# Design review: a minibinder for a bacterial sialidase domain

The starting design, a 71-residue minibinder, laid a long N-terminal loop and two helices against a bacterial sialidase domain-containing protein. All structures here were predicted, and every change in binding came from a computational assessment of those interfaces, not from measurement.

Target sequence: MIVGLYSDGFDFATAIYSDDLGKNWTMSEPMVGGGNIQPSFARKKNGTLVAYMRDNGPAPKRVHVAESTDLGKTWGKVHDHPLLPNPGAGLELMNLRDGRFLVIYNDTESGRHNLAVALSEDEGKTFRWKRYLER

Starting binder: NMPLSNERFNIKLPKKGMSKEEGMKKFKEFIKKLLKKYNKALKKNPGATVEEIMEILRKAFDEVQAEFDKQ

Here is the predicted structure of the unmutated complex.
Amino acid sequence: MIVGLYSDGFDFATAIYSDDLGKNWTMSEPMVGGGNIQPSFARKKNGTLVAYMRDNGPAPKRVHVAESTDLGKTWGKVHDHPLLPNPGAGLELMNLRDGRFLVIYNDTESGRHNLAVALSEDEGKTFRWKRYLER
Amino acid sequence: NMPLSNERFNIKLPKKGMSKEEGMKKFKEFIKKLLKKYNKALKKNPGATVEEIMEILRKAFDEVQAEFDKQ
Repeated sequence: MIVGLYSDGFDFATAIYSDDLGKNWTMSEPMVGGGNIQPSFARKKNGTLVAYMRDNGPAPKRVHVAESTDLGKTWGKVHDHPLLPNPGAGLELMNLRDGRFLVIYNDTESGRHNLAVALSEDEGKTFRWKRYLER
Repeated sequence: NMPLSNERFNIKLPKKGMSKEEGMKKFKEFIKKLLKKYNKALKKNPGATVEEIMEILRKAFDEVQAEFDKQ
């Protein structure tokens, strides 16, 4: 179980994680970057946790990414996703049952249009399947 | 097939007169109080389902947020 916690006033983002169905929670060190909030999570096959975050910072407007190899205790350096734009809008990242990444996001650097659903078979490196829900 | 709950909560902190460092201290304090309140409530429902666990967490969050809003 993972729950994102953030403060949009200060651009803070973190997580709490439980592997015992909520009996014990681990609070991570915050994911510090250039203005990232509203973390959403997926898991890689090797157990690495991946966070995608809304970009509340300056241009270039991209999805912010951090990874944890210690079950959410610490997160690596926040960086821009090379392919996924973010116009300062919320997004959703999740695993499908087969482990593929699904992302629901605004495929634009500005505005709230081009609402898309995209799938990755390579854990977020590419998104070859994409469909628009709204233009 | 490990369930990932992608619930996320916005901790509203007062910004007036507060530095980023003071804000981070309050952010961590909020989360500590949240987990303390959650743990007390969970003990009253030891057989809680995942759905009940998330409801307990939401209620604890709202209570801590209300306490912070009064400060």

In the binder's loop, Phe9 and Ile11 paired backbone to backbone with the target's first strand, while Arg8 formed a salt bridge with target Glu92. The helices covered a largely hydrophobic surface including target Phe12, Ile16, Trp25 and Met27. Mutations below refer to the binder, and each design was built on the running best.

## Pro3 to Val, Ser5 to Asp

With Pro3 to Val and Ser5 to Asp, the target was predicted to be held about as tightly. Both positions only grazed the target before and after, with Asp5 lying near target Glu92. The start remained the running best.

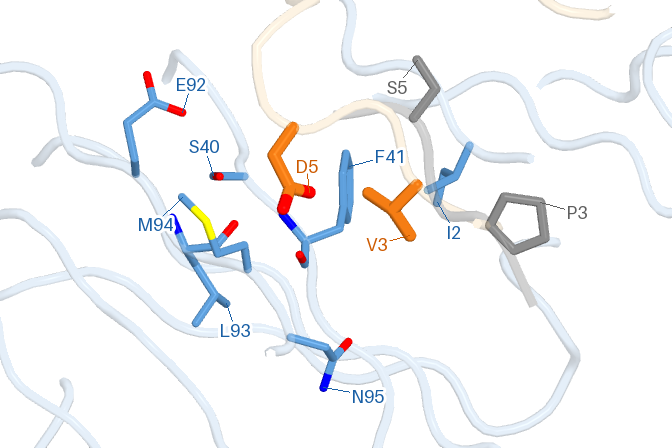
Ser5 to Asp and Pro3 to Val near target Ile2 and Glu92, with the old binder overlaid on the new pose (old side chains gray, new orange, target residues blue). Each close-up shows one of several predicted models, with close polar atoms joined by dashes; only those that persist from model to model count as bonds in the text.

## Arg8 to Gln, Phe27 to Glu

The variant with Arg8 to Gln and Phe27 to Glu performed worse in the prediction and was dropped. Uncharged Gln8 lost the salt bridge to target Glu92 and the hydrogen bond to target Leu91's backbone. In the first helix, Phe27 had rested on target Tyr6, Ser7, Phe12 and Thr14, whereas Glu27 reached only Phe12. Either loss could have been responsible.

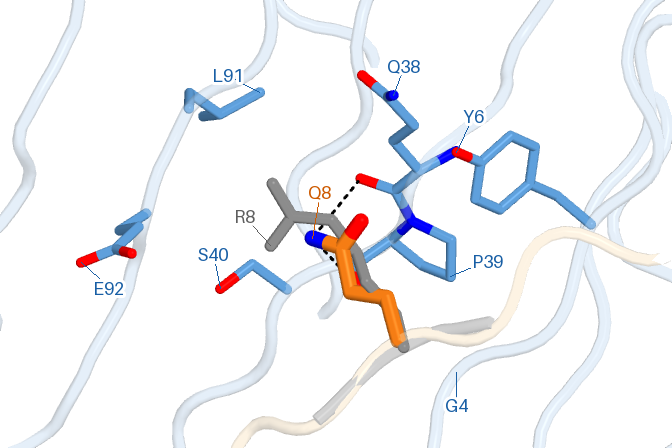
Arg8 to Gln beside target Gln38, Leu91 and Glu92.

## Leu4 to Ile, Ile53 to Gln

Leu4 to Ile and Ile53 to Gln were evaluated together, and the computed call was favorable. Loop position 4 kept target Ile2 but lost target Ala42, and position 53 in the second helix stayed peripheral. These contacts did not explain the gain, although binder Leu35 newly packed against target Ile16, Thr26 and Met27. This became the running best.

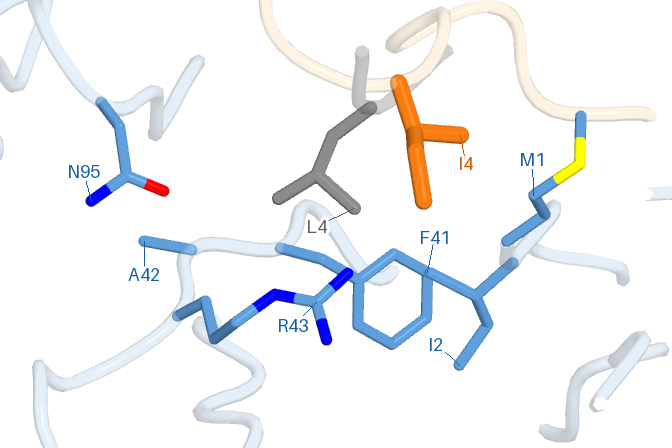
Leu4 to Ile near target Ile2 and Ala42.

## Pro3 to Ile, Asn10 to Glu

The variant with Pro3 to Ile and Asn10 to Glu showed essentially unchanged predicted binding and was not kept. Ile3 gained packing on target Met1 and backbone pairing with target Ile2. Glu10 replaced hydrogen bonds to target Asp8 with a nearby like charge, so the effects may have cancelled.

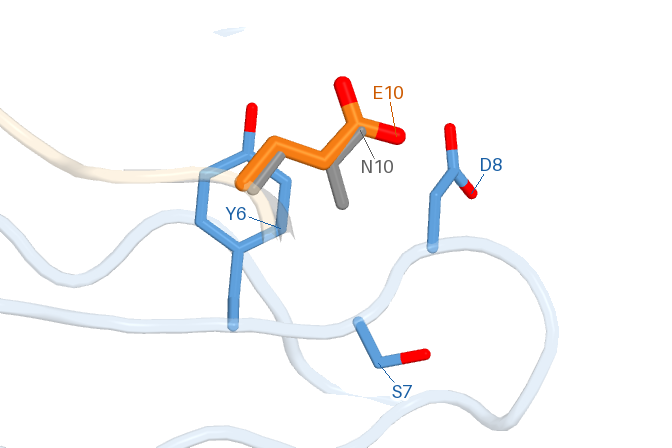
Asn10 to Glu beside target Tyr6 and Asp8.

## Ile4 to Leu, Ile31 to Thr

Modelled binding under Ile4 to Leu and Ile31 to Thr was preserved. Leu4 shifted toward target Val3 and Trp25, pairing its backbone with target Ile2. In the first helix, the smaller Thr31 still reached target Leu5 and Met27. Neither was retained.

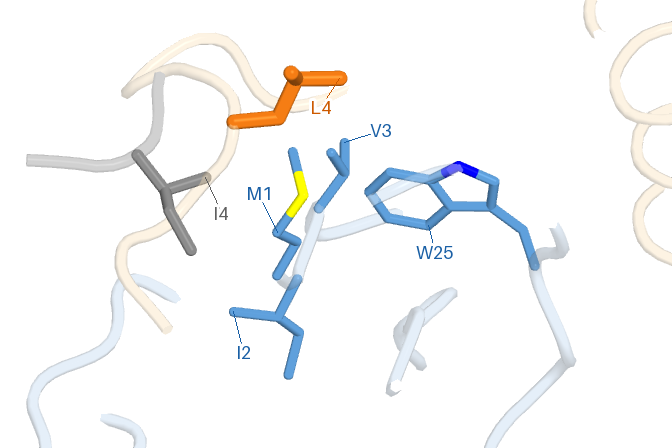
Ile4 to Leu near target Ile2, Val3 and Trp25, with the old binder overlaid on the new pose.

## Asn1 to Ser, Asn10 to Asp

As for Asn1 to Ser and Asn10 to Asp, predicted binding stayed about where it was. Ser1 merely brushed target Arg43. Asp10 kept a hydrogen bond to target Asp8's backbone but faced its negative side chain, apparently at little cost. The running best stood.

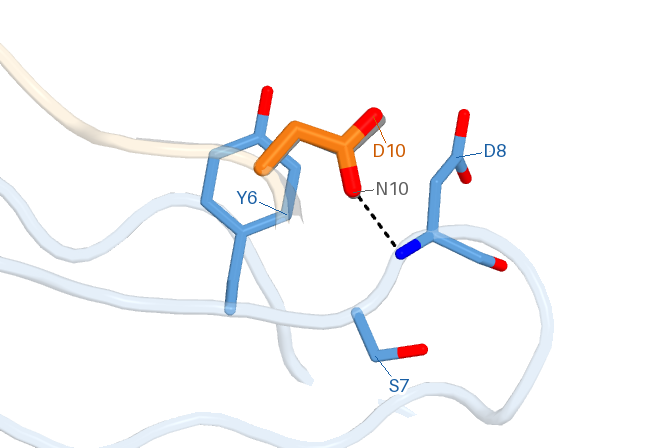
Asn10 to Asp beside target Tyr6 and Asp8.

## Leu13 to Met, Asn39 to Phe

With Leu13 to Met and Asn39 to Phe, the target was expected to be held more weakly. Met13 kept the loop's contact with target Phe10 and added target Phe12. In the first helix, Asn39 had hydrogen-bonded to target Trp25's backbone, while Phe39 made only glancing contact nearby, perhaps suiting this polar edge poorly. The pair was dropped.

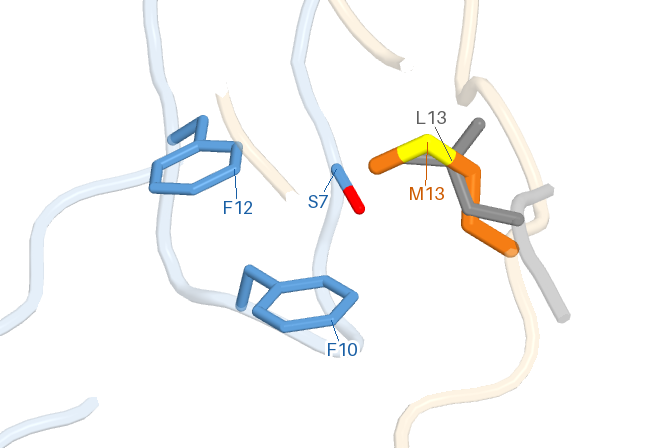
Leu13 to Met beside target Phe10 and Phe12.

## Glu7 to Tyr, Asn10 to Gln

The variant with Glu7 to Tyr and Asn10 to Gln performed far worse in the model and was discarded. Loop position 7, previously marginal, now packed on target Val3 and paired with target Gly4. Gln10 lost the hydrogen bonds to target Asp8, but so had the tolerated Glu10, leaving the size of the drop unexplained.

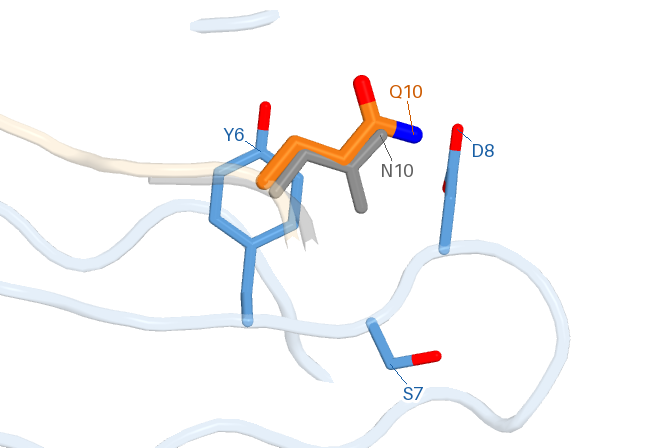
Asn10 to Gln beside target Tyr6 and Asp8.

## Asn1 to Ser, Pro3 to Ile, Ser5 to Val

Asn1 to Ser, Pro3 to Ile and Ser5 to Val were assessed together, and the predicted effect was favorable. Ile3 and Val5 both paired with target Ile2's backbone and packed on target Met1 and Val3, respectively. Ser1 stayed marginal, while binder Met2 settled against target Ile2, Leu49 and Leu71. Beta-branched residues favor extended backbones and plausibly helped the strand pairing. All three were carried forward.

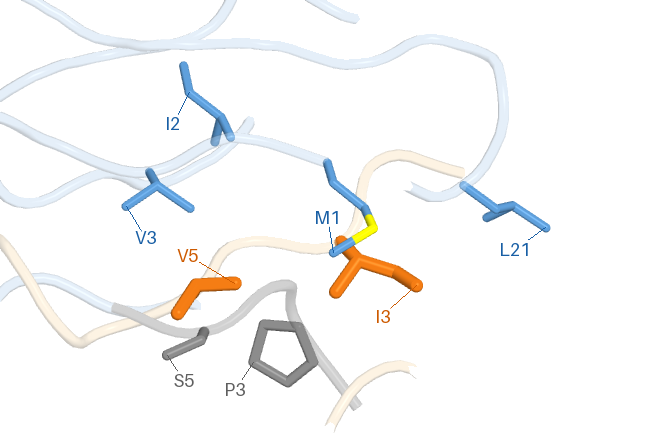
Pro3 to Ile and Ser5 to Val along target Met1, Ile2 and Val3, with the old binder overlaid on the new pose.

## Leu13 to Phe, Tyr38 to Phe

The variant with Leu13 to Phe and Tyr38 to Phe showed little change in computed binding and was not kept. Phe13 still rested on target Phe10. In the first helix, Phe38 gave up hydrogen bonds to target Gly22 and Trp25 but packed on Trp25 and Ile16, suggesting the hydroxyl was dispensable.

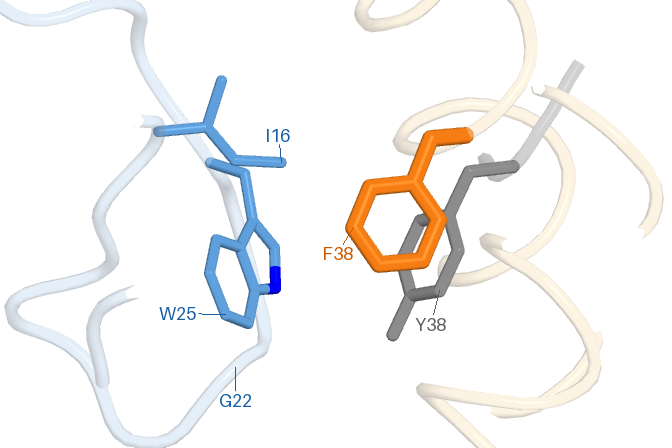
Tyr38 to Phe near target Ile16, Gly22 and Trp25.

## Val5 to Leu, Asn39 to Leu

Predicted binding under Val5 to Leu and Asn39 to Leu was preserved. Leu5 reproduced the pairing with target Ile2 and packing on target Val3, so beta branching appeared optional here. Asn39 by now only skimmed target Lys23, and Leu39 was similarly detached. The running best stood.

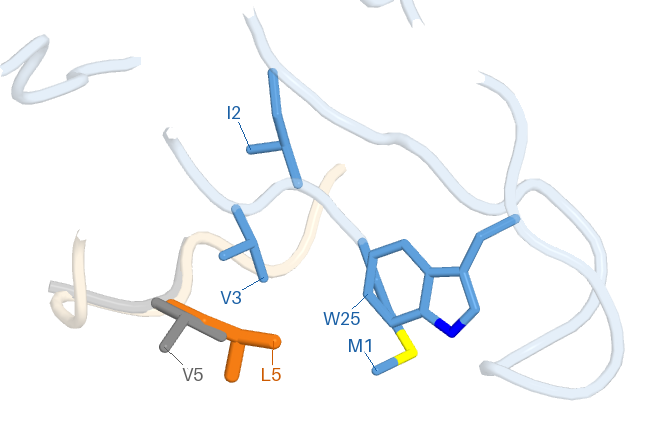
Val5 to Leu beside target Ile2 and Val3.

## Met2 to Leu, Leu57 to Phe

When it came to Met2 to Leu and Leu57 to Phe, modelled binding got much worse. The shorter, branched Leu2 kept target Met1 and Leu49 but lost Ile2 and Leu71. Phe57 still touched target Ile16, but its bulk may have disturbed the second helix, where binder Val50 and Met54 lost their contacts. Both were discarded.

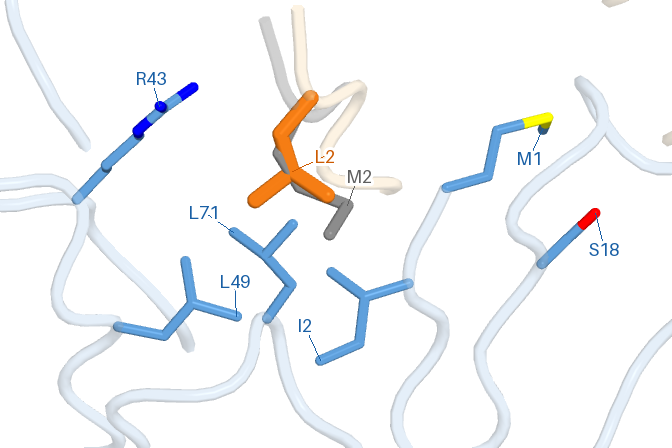
Met2 to Leu near target Ile2, Leu49 and Leu71.

## Ser1 to Tyr, Leu35 to Met

With Ser1 to Tyr and Leu35 to Met, the predicted hold on the target was weaker. Tyr1 gained packing on target Arg43. Met35 kept target Trp25 but traded Ile16 for Thr26, possibly fitting that hydrophobic patch less well. Neither was retained.

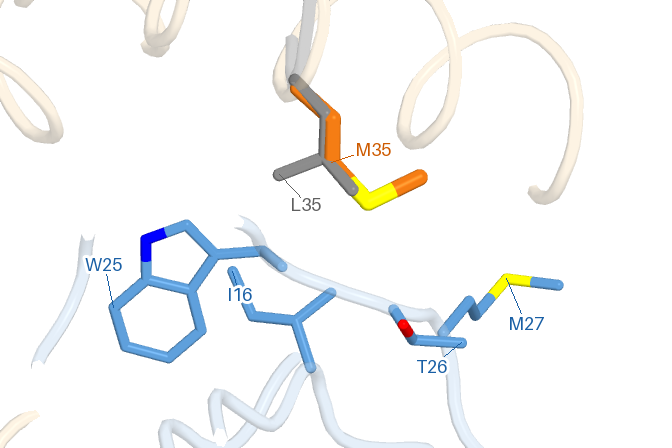
Leu35 to Met near target Ile16, Trp25 and Thr26.

## Phe9 to Leu, Ile11 to Thr, Gly23 to Leu

The variant with Phe9 to Leu, Ile11 to Thr and Gly23 to Leu performed far worse in the prediction. Leu9 and Thr11 kept the strand pairing, but polar Thr11 lost packing on target Leu5. In the first helix, Leu23 pressed onto target Phe10, which binder Met18 no longer touched. Smaller strand side chains or crowding could have been responsible, and all three were dropped.

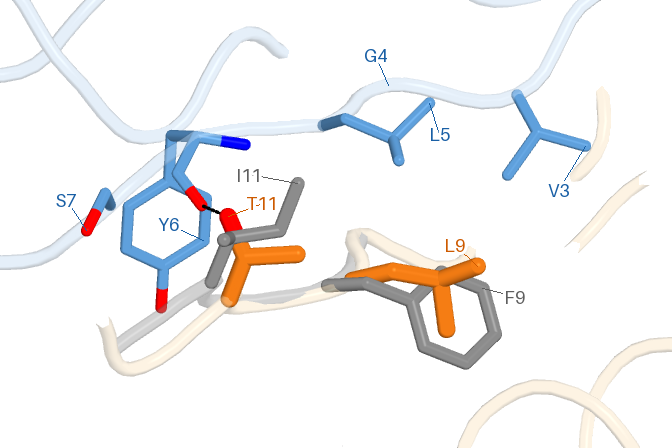
Phe9 to Leu and Ile11 to Thr along target Val3, Leu5 and Tyr6.

## Asn6 to Arg, Tyr38 to Phe

Asn6 to Arg and Tyr38 to Phe were evaluated together, and the computed call was favorable. Asn6 had hardly reached the target, whereas the longer Arg6 hydrogen-bonded to the backbones of target Phe41 and Leu93. Phe38 kept its packing on target Trp25. Its earlier appearance in a neutral design pointed to Arg6, without proving it responsible. This became the running best.

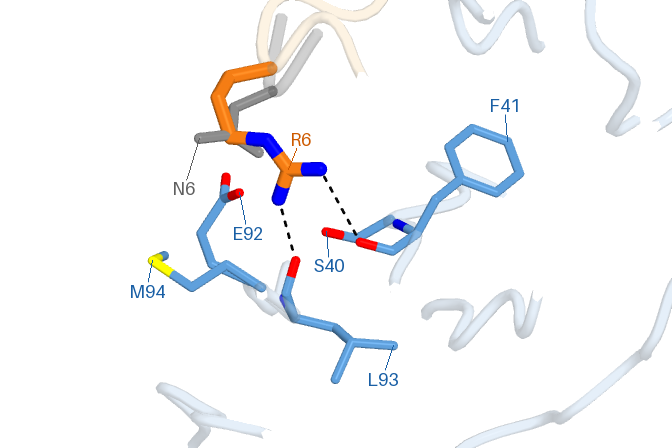
Asn6 to Arg near target Phe41, Glu92 and Leu93.

## Ile4 to Asn, Arg8 to Lys, Lys15 to Tyr

The variant with Ile4 to Asn, Arg8 to Lys and Lys15 to Tyr showed reduced predicted binding and was dropped. Asn4 exchanged packing on target Ile2, Ala42 and Arg43 for hydrogen bonds to the target backbone. Lys8 kept the salt bridge but lost bonds to the backbones of target Gln38 and Leu91, which arginine's broader head could supply. Tyr15 lost the loop's hydrogen bond to target Gly9. Any of these could have contributed.

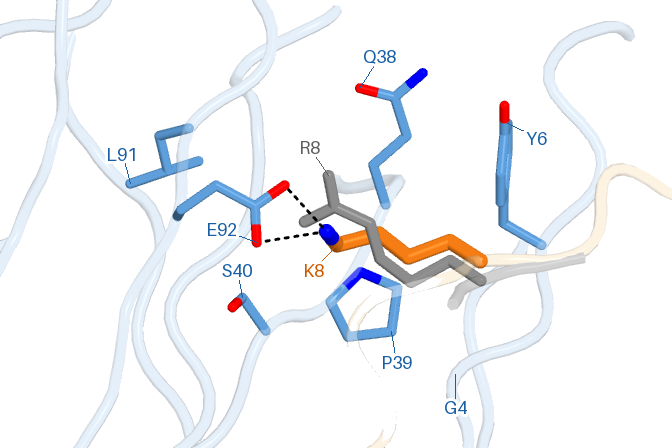
Arg8 to Lys beside target Gln38, Leu91 and Glu92.

## Phe9 to Tyr, Leu13 to Ile

Modelled binding under Phe9 to Tyr and Leu13 to Ile was preserved. Tyr9 kept the strand pairing and the packing on target Val3 and Leu5, and Ile13 still met target Phe10. The running best stood.

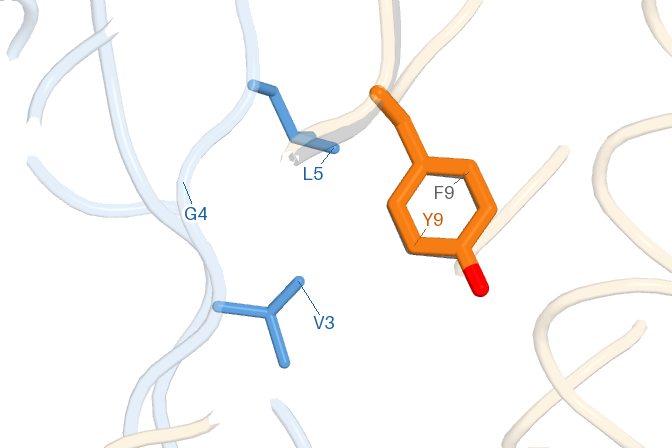
Phe9 to Tyr beside target Val3, Gly4 and Leu5.

## The final design and what the target wants

The best design carried Ser1, Ile3, Ile4, Val5, Arg6, Phe38 and Gln53. It was predicted to bind far better than the start, with a confidently modelled interface.

Final binder: SMIIVRERFNIKLPKKGMSKEEGMKKFKEFIKKLLKKFNKALKKNPGATVEEQMEILRKAFDEVQAEFDKQ

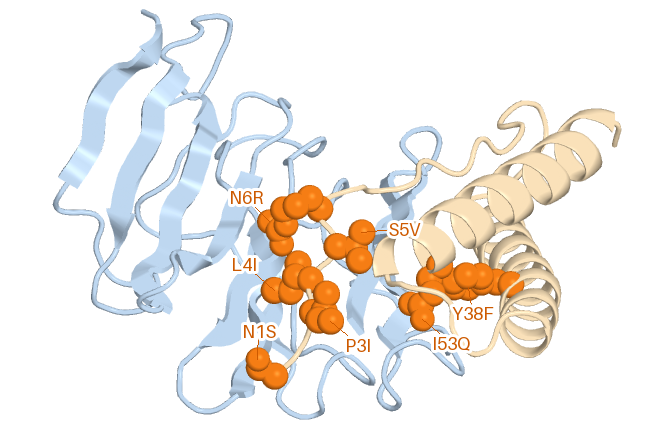
The final complex, with the target pale blue, the binder pale orange and side chains differing from the start as orange spheres.

The predictions favored a binder that pairs along target Ile2 to Tyr6, with hydrophobic residues at binder positions 3 to 5, an aromatic at 9 and Ile11. They favored Met2 reaching target Leu49 and Leu71, Arg6 bonding to the target backbone, and Arg8 engaging both target Glu92 and nearby backbone. On the helices, they favored Phe27 against target Tyr6 and Phe12, Leu35 and Leu57 on target Ile16, and a ring at 38 on target Trp25. Position 13 accepted several hydrophobic residues, and position 10 tolerated acids.

Designs that replaced Arg8 or Met2, put polar residues at 4, 11 or 27, or added bulk at 7, 23 or 57, or a ring at 39, fared worse in the predictions. Because mutations were always combined, these are changes to avoid provisionally, with no individual cost established.